Tuning a minibinder against a Rhizobium IS110 family transposase

Our target is an IS110 family transposase from Rhizobium, possibly just one domain of it: MQGKVSFEEDAMPVVYAGVDVSKEWLDVHLHPLGESRRFSNDKTGIRQLKRLLARHRPKSIVMEATGKFHRPAHRSLWLDGFAVAVIDPLRARMFARACGYLAKTDRLDARFLALLAESLRPPAD

We start from this 66-residue minibinder: MHHEEEESSERKRRLKKILRRALKSLQKSLEEFERNKGKDSEESEEEIELYQELLEQMYKQLEELQ

Modelled complex:
């Protein structure tokens, strides 16, 4: 480490998380770390997700509303004080199109949700 | 200090570019939607509100990046 103020080597980037929820899975991406993980969408997987998020302390966490499948994870994160925003699927897709991110597929993945968390900073729910 | 400031500035420039481009694209989409779909349907009005809310959110983020 070198310089007048030697903080750069220990500076961690601000982390943003995207959580793509399906019936069976919680897919997580941590930006800009580039880490992706898959957990089961049940009590055990939600506990593992919370451990990962507590470790990295993302500034914003975004998940897409997926009918009812996101509710257990959202509630659990909210109860533990995580800054999680649930975004409406139509709104997420409008932003993805505006960014040129999503060509024409129906599904937004955890990576895009993490980038959305960084760029839009939707309010936590 | 030098590396942290450069990375933060570069990140800000990247985000500003992303948001400005997205804003321009979304505004064009809203203008086309308003011109083509008309104002008479409740469904159209709800969709216009979503466009406007997203635009407002992007403007807010651009302001915070200044």
């Amino acid at each position: 480490m070198q310089g007048k103020v030697s903080f750069e080597e220990d500076a961690m980037p601000v982390v943003y998380a995207g959580v793509d929820v399906s019936k069976e899975w919680l897919d997580v991406h941590l930006h800009p770390l580039g880490e992706s993980r898959r957990f089961s969408n049940d009590k055990t997987g939600i506990r593992q997700l919370k451990r990962l998020l507590a470790r990295h302390r993302p500034k914003s966490i975004v998940m897409e509303a997926t009918g009812k499948f996101h509710r257990p994870a959202h509630r659990s994160l909210w109860l533990d004080g995580f800054a999680v925003a649930v975004i409406d699927p139509l709104r997420a897709r409008m932003f993805a199109r505006a960014c040129g991110y999503l060509a024409k597929t129906d599904r937004l993945d955890a990576r895009f949700l993490a980038l959305l968390a960084e760029s839009l900073r939707p309010p936590a729910d | 200090m030098h590396h942290e400031e450069e990375e933060s500035s570069e990140r800000k420039r990247r985000l500003k570019k992303i948001l400005r481009r997205a804003l321009k694209s979304l505004q064009k989409s809203l203008e086309e939607f308003e011109r083509n779909k008309g104002k008479d349907s409740e469904e159209s009005e709800e969709e216009i509100e979503l466009y406007q809310e997203l635009l407002e959110q992007m403007y807010k983020q651009l302001e915070e990046l200044q």

The site has a largely hydrophobic patch, formed by target L90, M94, F95, A98 and C99, beside a more polar stretch from E118 to R121. The binder covers it with two helices. The first sets L15, L19, A22 and L26 against the surface, while R11 and R14 pair with target E118. The second brings L50, Y51 and L54 to target M94, and Q61 to target L120 and R121.

Every structure and binding effect here is computed, not measured. The starting design is our first lead.

Round one is L15→F + L26→M, a large predicted step back from the current lead. Binder L15 rests on target E118 and S119, and binder L26 on target A98. With the mutations, the binder has no reliable placement. A ring at 15 may be too bulky, but we cannot separate the two changes.

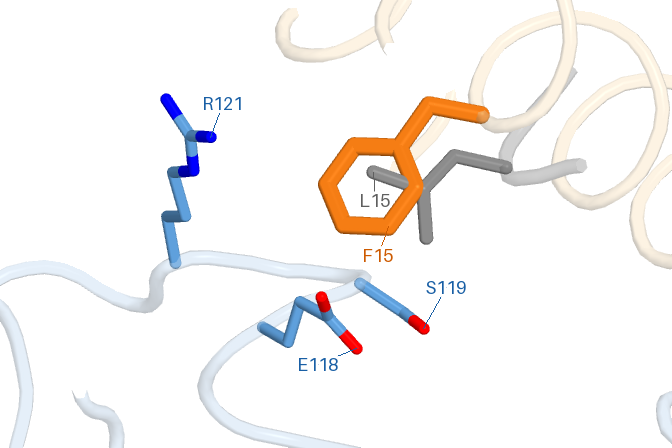
Binder L15→F, with the old side chain in gray, the new one in orange, and target E118, S119 and R121 in blue. The close-ups each come from a single predicted structure, whose polar contacts are dashed; only those that persist from model to model count as bonds in the text.

In round two, predicted binding with R14→K + L15→K + Y51→T worsens sharply. The original residues supply a salt bridge to target E118 and packing against E118, S119 and M94. No dependable complex emerges. Lysine preserves the charge at 14, so lost packing at 15 or 51 is a plausible cause.

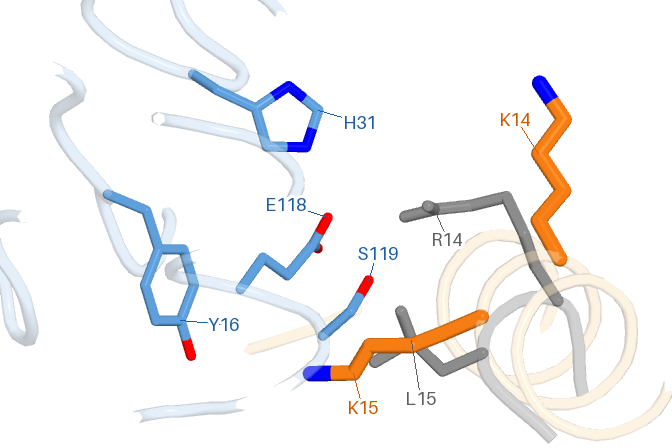
Binder R14→K + L15→K, with target Y16, H31, E118 and S119.

Applied to the current lead in round three, R11→N + A22→M strongly disfavors modelled binding. Binder R11 bonds to target Y16 and E118, and binder A22 sits against target A98 and C99. The new arrangement is uncertain, but asparagine gives up charge and reach, and methionine may need more room than alanine leaves.

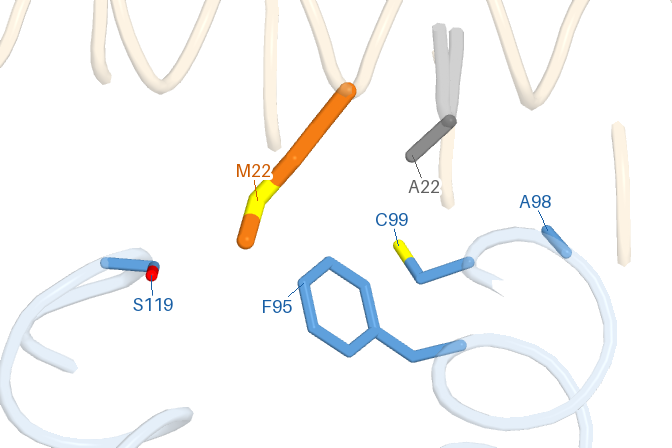
Binder A22→M beside target F95, A98, C99 and S119.

The computed verdict on round four, H2→G + Q61→T, is essentially unchanged binding. Position 2 makes no lasting contact either way. Threonine leaves target L120, stays against R121 and hydrogen-bonds to the S119 backbone. Elsewhere, binder E64 gains a salt bridge and binder R14 loses one, so the changes may cancel. We keep the starting design.

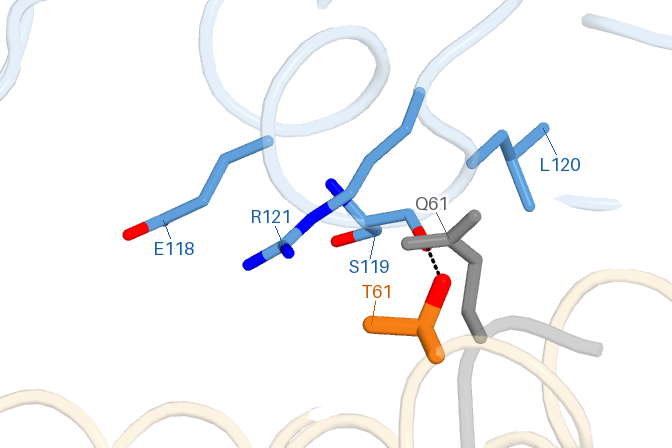
Binder Q61→T near target E118, S119, L120 and R121.

In the modelled complex for round five, R11→I + L15→Y + L54→Y binds far less favorably than the current lead. Isoleucine cannot replace arginine's salt bridge to target E118. Tyrosines may crowd spaces that suit leucine, including the one at target M94, F95 and L120. Without a trustworthy structure, this remains inference.

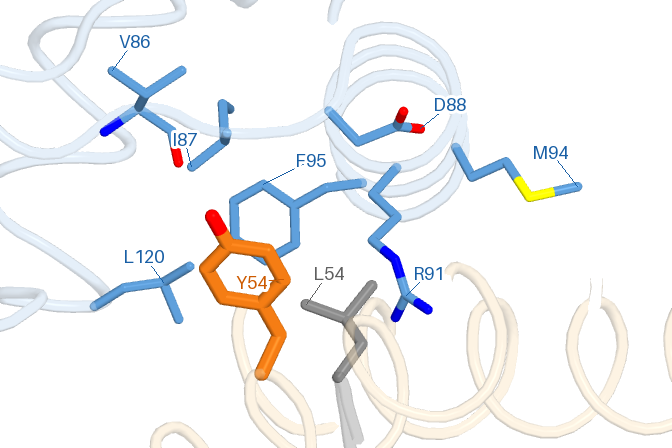
Binder L54→Y among target residues including R91, M94, F95 and L120.

For round six, the expectation is that L15→A + I18→L + Q61→D greatly weakens binding. Alanine shortens a side chain lying on target E118 and S119, and aspartate adds charge near L120 and R121. Binder I18 only grazes target C99 beforehand. The variant's position is unresolved, so its contacts offer no explanation.

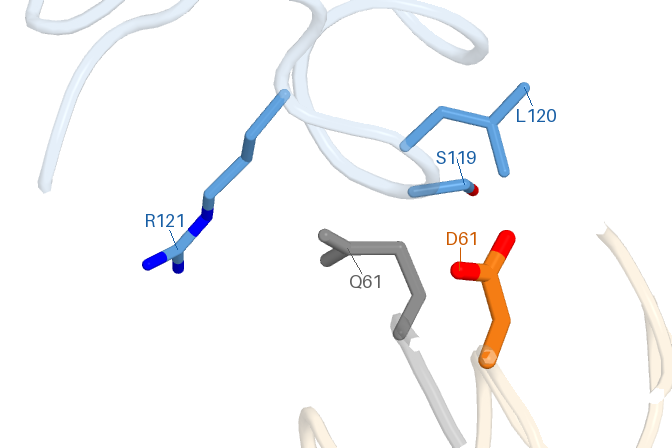
Binder Q61→D, with target S119, L120 and R121.

Round seven, M1→E + R21→F + A22→V, is a large predicted regression. Binder M1 and R21 only brush the target, whereas A22 nestles against target A98 and C99. Again no convincing placement is found. Crowding at 22 would fit round three, though neither round isolates it.

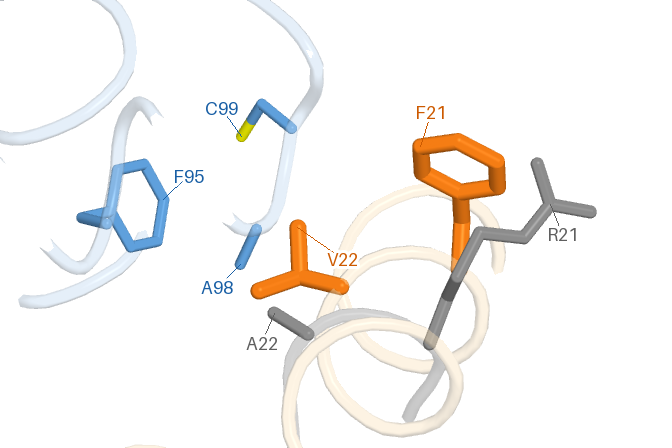
Binder R21→F + A22→V beside target F95, A98 and C99.

In round eight, predicted binding with M58→V + Q61→R improves. Valine loosens the contact with target F95, but arginine hydrogen-bonds to the backbone of target E118 and S119 while lying along S119, L120 and R121. Backbone carbonyls are good partners for arginine, which may outweigh the nearby positive charge of target R121. Both mutations carry forward into the current lead.

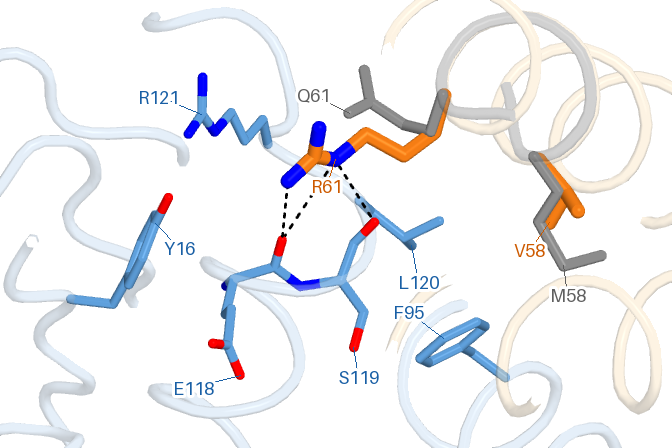
Binder M58→V + Q61→R, with target Y16, F95 and E118 through R121.

Applied to this lead in round nine, S25→I + V58→L + R61→V is predicted to disfavor binding heavily. Position 25 still meets target A98, and leucine sits more fully against target F95 and L120. Valine at 61 keeps the packing but loses the backbone hydrogen bonds. Extra hydrophobic contact is apparently not enough.

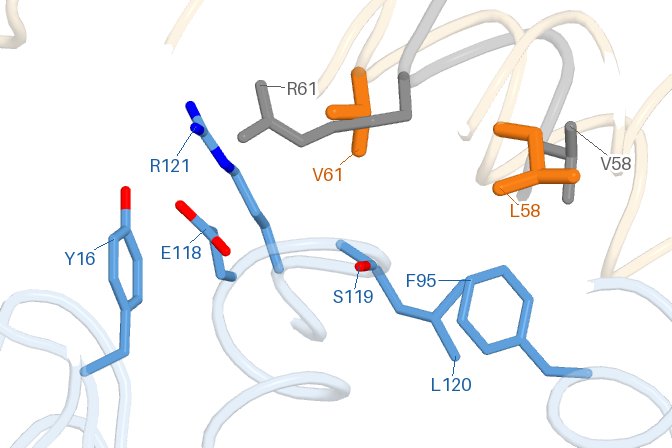
Binder V58→L + R61→V, with target Y16, F95 and E118 through R121.

The modelled verdict on round ten, A22→Y + R61→Y, is much reduced binding. Binder Y22 trades target C99 for L120, and binder Y61 keeps the backbone bond to target E118 but not S119. The binder shifts, and its L19 and L54 leave target F95, suggesting that the rings are hard to accommodate.

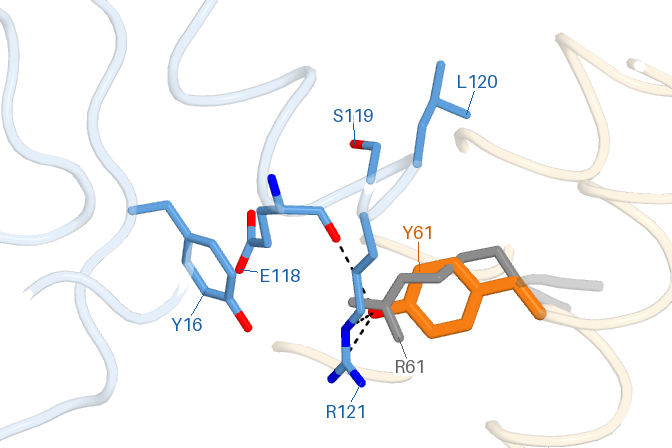
Binder R61→Y near target Y16 and E118 through R121.

In round eleven's computed complex, the R11→Q + R61→Q variant binds about as favorably as the current lead. Position 11 loses its salt bridge to target E118, and position 61 loses its backbone bonds. The contacts do not explain why this is tolerated, but they warn us against calling those bonds essential. The lead stays.

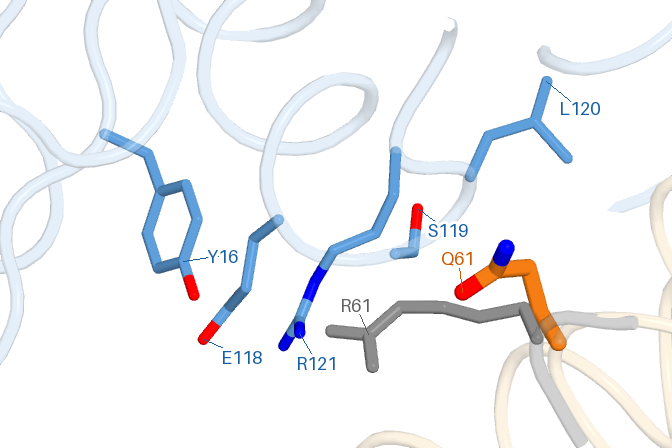
Binder R61→Q near target Y16 and E118 through R121.

In round twelve, E47→D + E53→R is expected to weaken binding. The shorter aspartate only skims target M94, where glutamate made fuller contact. Reversing the charge at 53 removes a salt bridge to target R91 and leaves no stable contact. Either loss could matter.

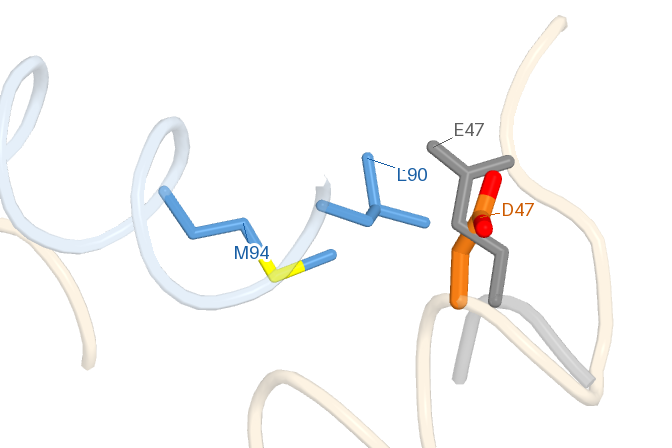
Binder E47→D beside target L90 and M94.

Round thirteen, A22→T + L26→I + R61→L, is a major predicted setback. Threonine loses target C99, isoleucine draws away from target A98, and leucine gives up the bonds to the target backbone. Branching close to the main chain at 22 and 26 may fit poorly, though the effects are entangled.

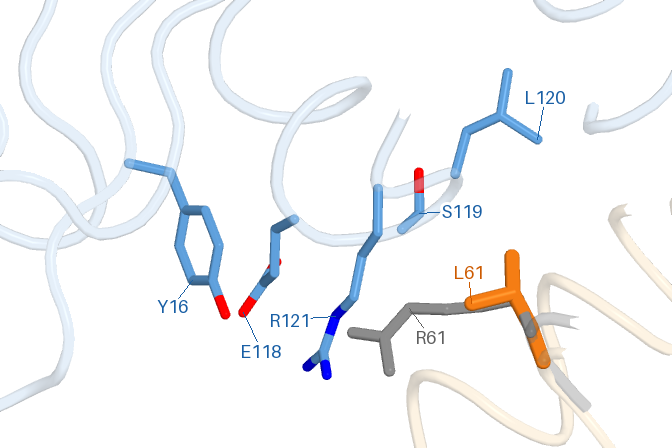
Binder R61→L near target Y16 and E118 through R121.

In round fourteen, computed binding with E6→D + Q57→F worsens. Binder E6 forms salt bridges with target K59 and R121, while aspartate merely brushes target V14. Phenylalanine settles against target P123, but that gain may not repay the lost charge pairing.

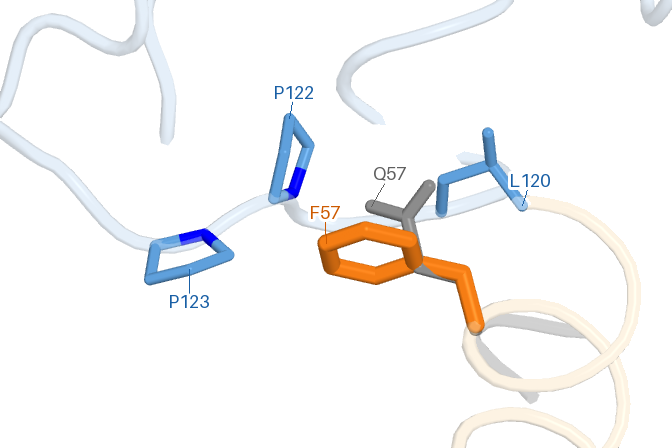
Binder Q57→F, with target L120, P122 and P123.

Applied to the current lead in round fifteen, E7→T + S8→R + R11→Q favors predicted binding. Threonine gives up bonds to target Y16 and R121, but removes a negative charge near target E118. Position 8, previously without a lasting partner, now lies against target A11 and V14 and hydrogen-bonds to the backbone of A11 and M12. Binder Q11 swaps the salt bridge to target E118 for a hydrogen bond, contacts target P13 and V14, and bonds to the V14 backbone. Engaging this target loop plausibly explains the gain, and all three mutations carry forward.

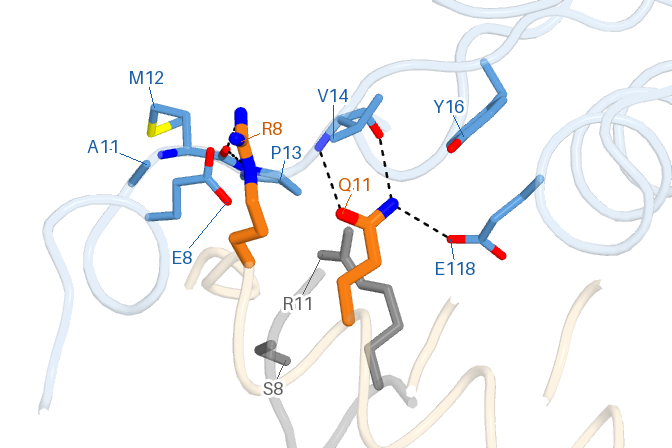
Binder S8→R + R11→Q, with target E8, A11 through V14, Y16 and E118.

The predicted verdict on round sixteen, L15→M + L19→F, is sharply reduced binding. Methionine keeps target E118 but loses S119, while phenylalanine adds target F95. Binder E47 also leaves target M94. With other contacts gained, these changes do not readily explain so large a drop.

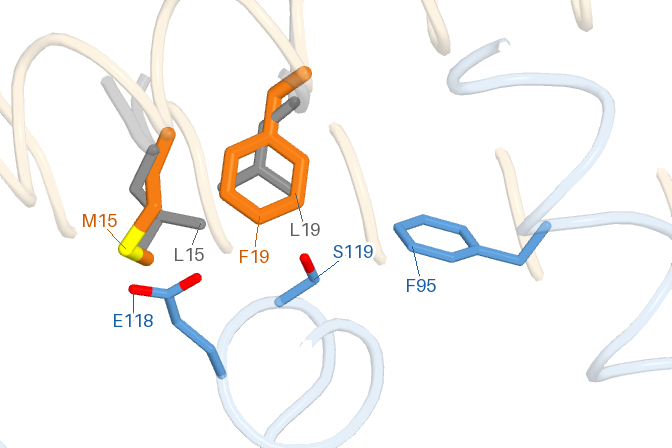
Binder L15→M + L19→F beside target F95, E118 and S119.

As modelled in round seventeen, the L15→F + L26→W + Y51→E variant binds far less favorably than the current lead. Large rings replace leucines facing target E118, S119 and A98, and a charge replaces the ring on target M94. Crowding and lost hydrophobic contact are both plausible, but no reliable complex is available to check.

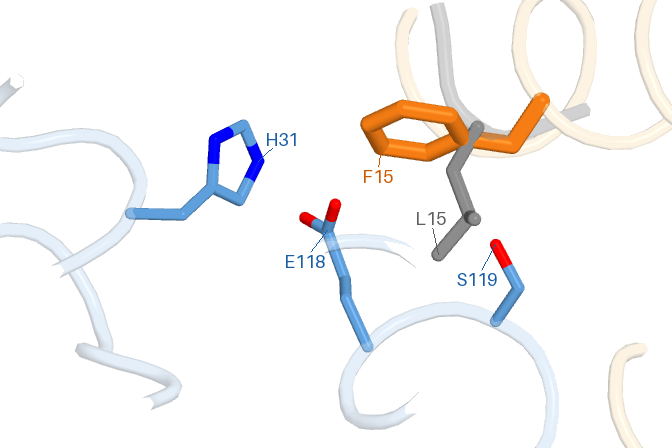
Binder L15→F, with target H31, E118 and S119.

The best design overall therefore carries E7→T + S8→R + R11→Q + M58→V + Q61→R. It has a confidently modelled interface and is predicted to bind better than the start: MHHEEETRSEQKRRLKKILRRALKSLQKSLEEFERNKGKDSEESEEEIELYQELLEQVYKRLEELQ

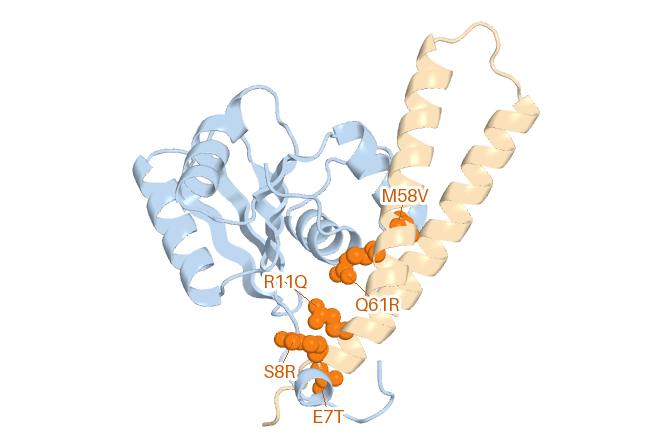
The final complex, with the target in pale blue, the binder in pale orange and the mutated side chains as orange spheres.

So what does this target want? At the center, the predictions favor compact hydrophobic packing: binder leucines at 15 and 19 against target S119, alanine at 22 and leucine at 26 against target A98, and binder L50, Y51 and L54 around target M94.

At the edges, they favor long polar side chains. Binder R8 and Q11 engage the target loop from A11 to V14, and binder R61 reaches the backbone of target E118 and S119, although glutamine there holds up in one combination. Binder R14 and E53 pair with target E118 and R91 respectively, and binder E47 reaches target M94.

The predictions argue against replacing binder L15, enlarging A22, swapping L26, putting hydrophobic or aromatic residues at 61, and shortening or reversing the acidic residues that meet the target. Every round combines mutations, so these are patterns across designs, and no single substitution is shown to be responsible.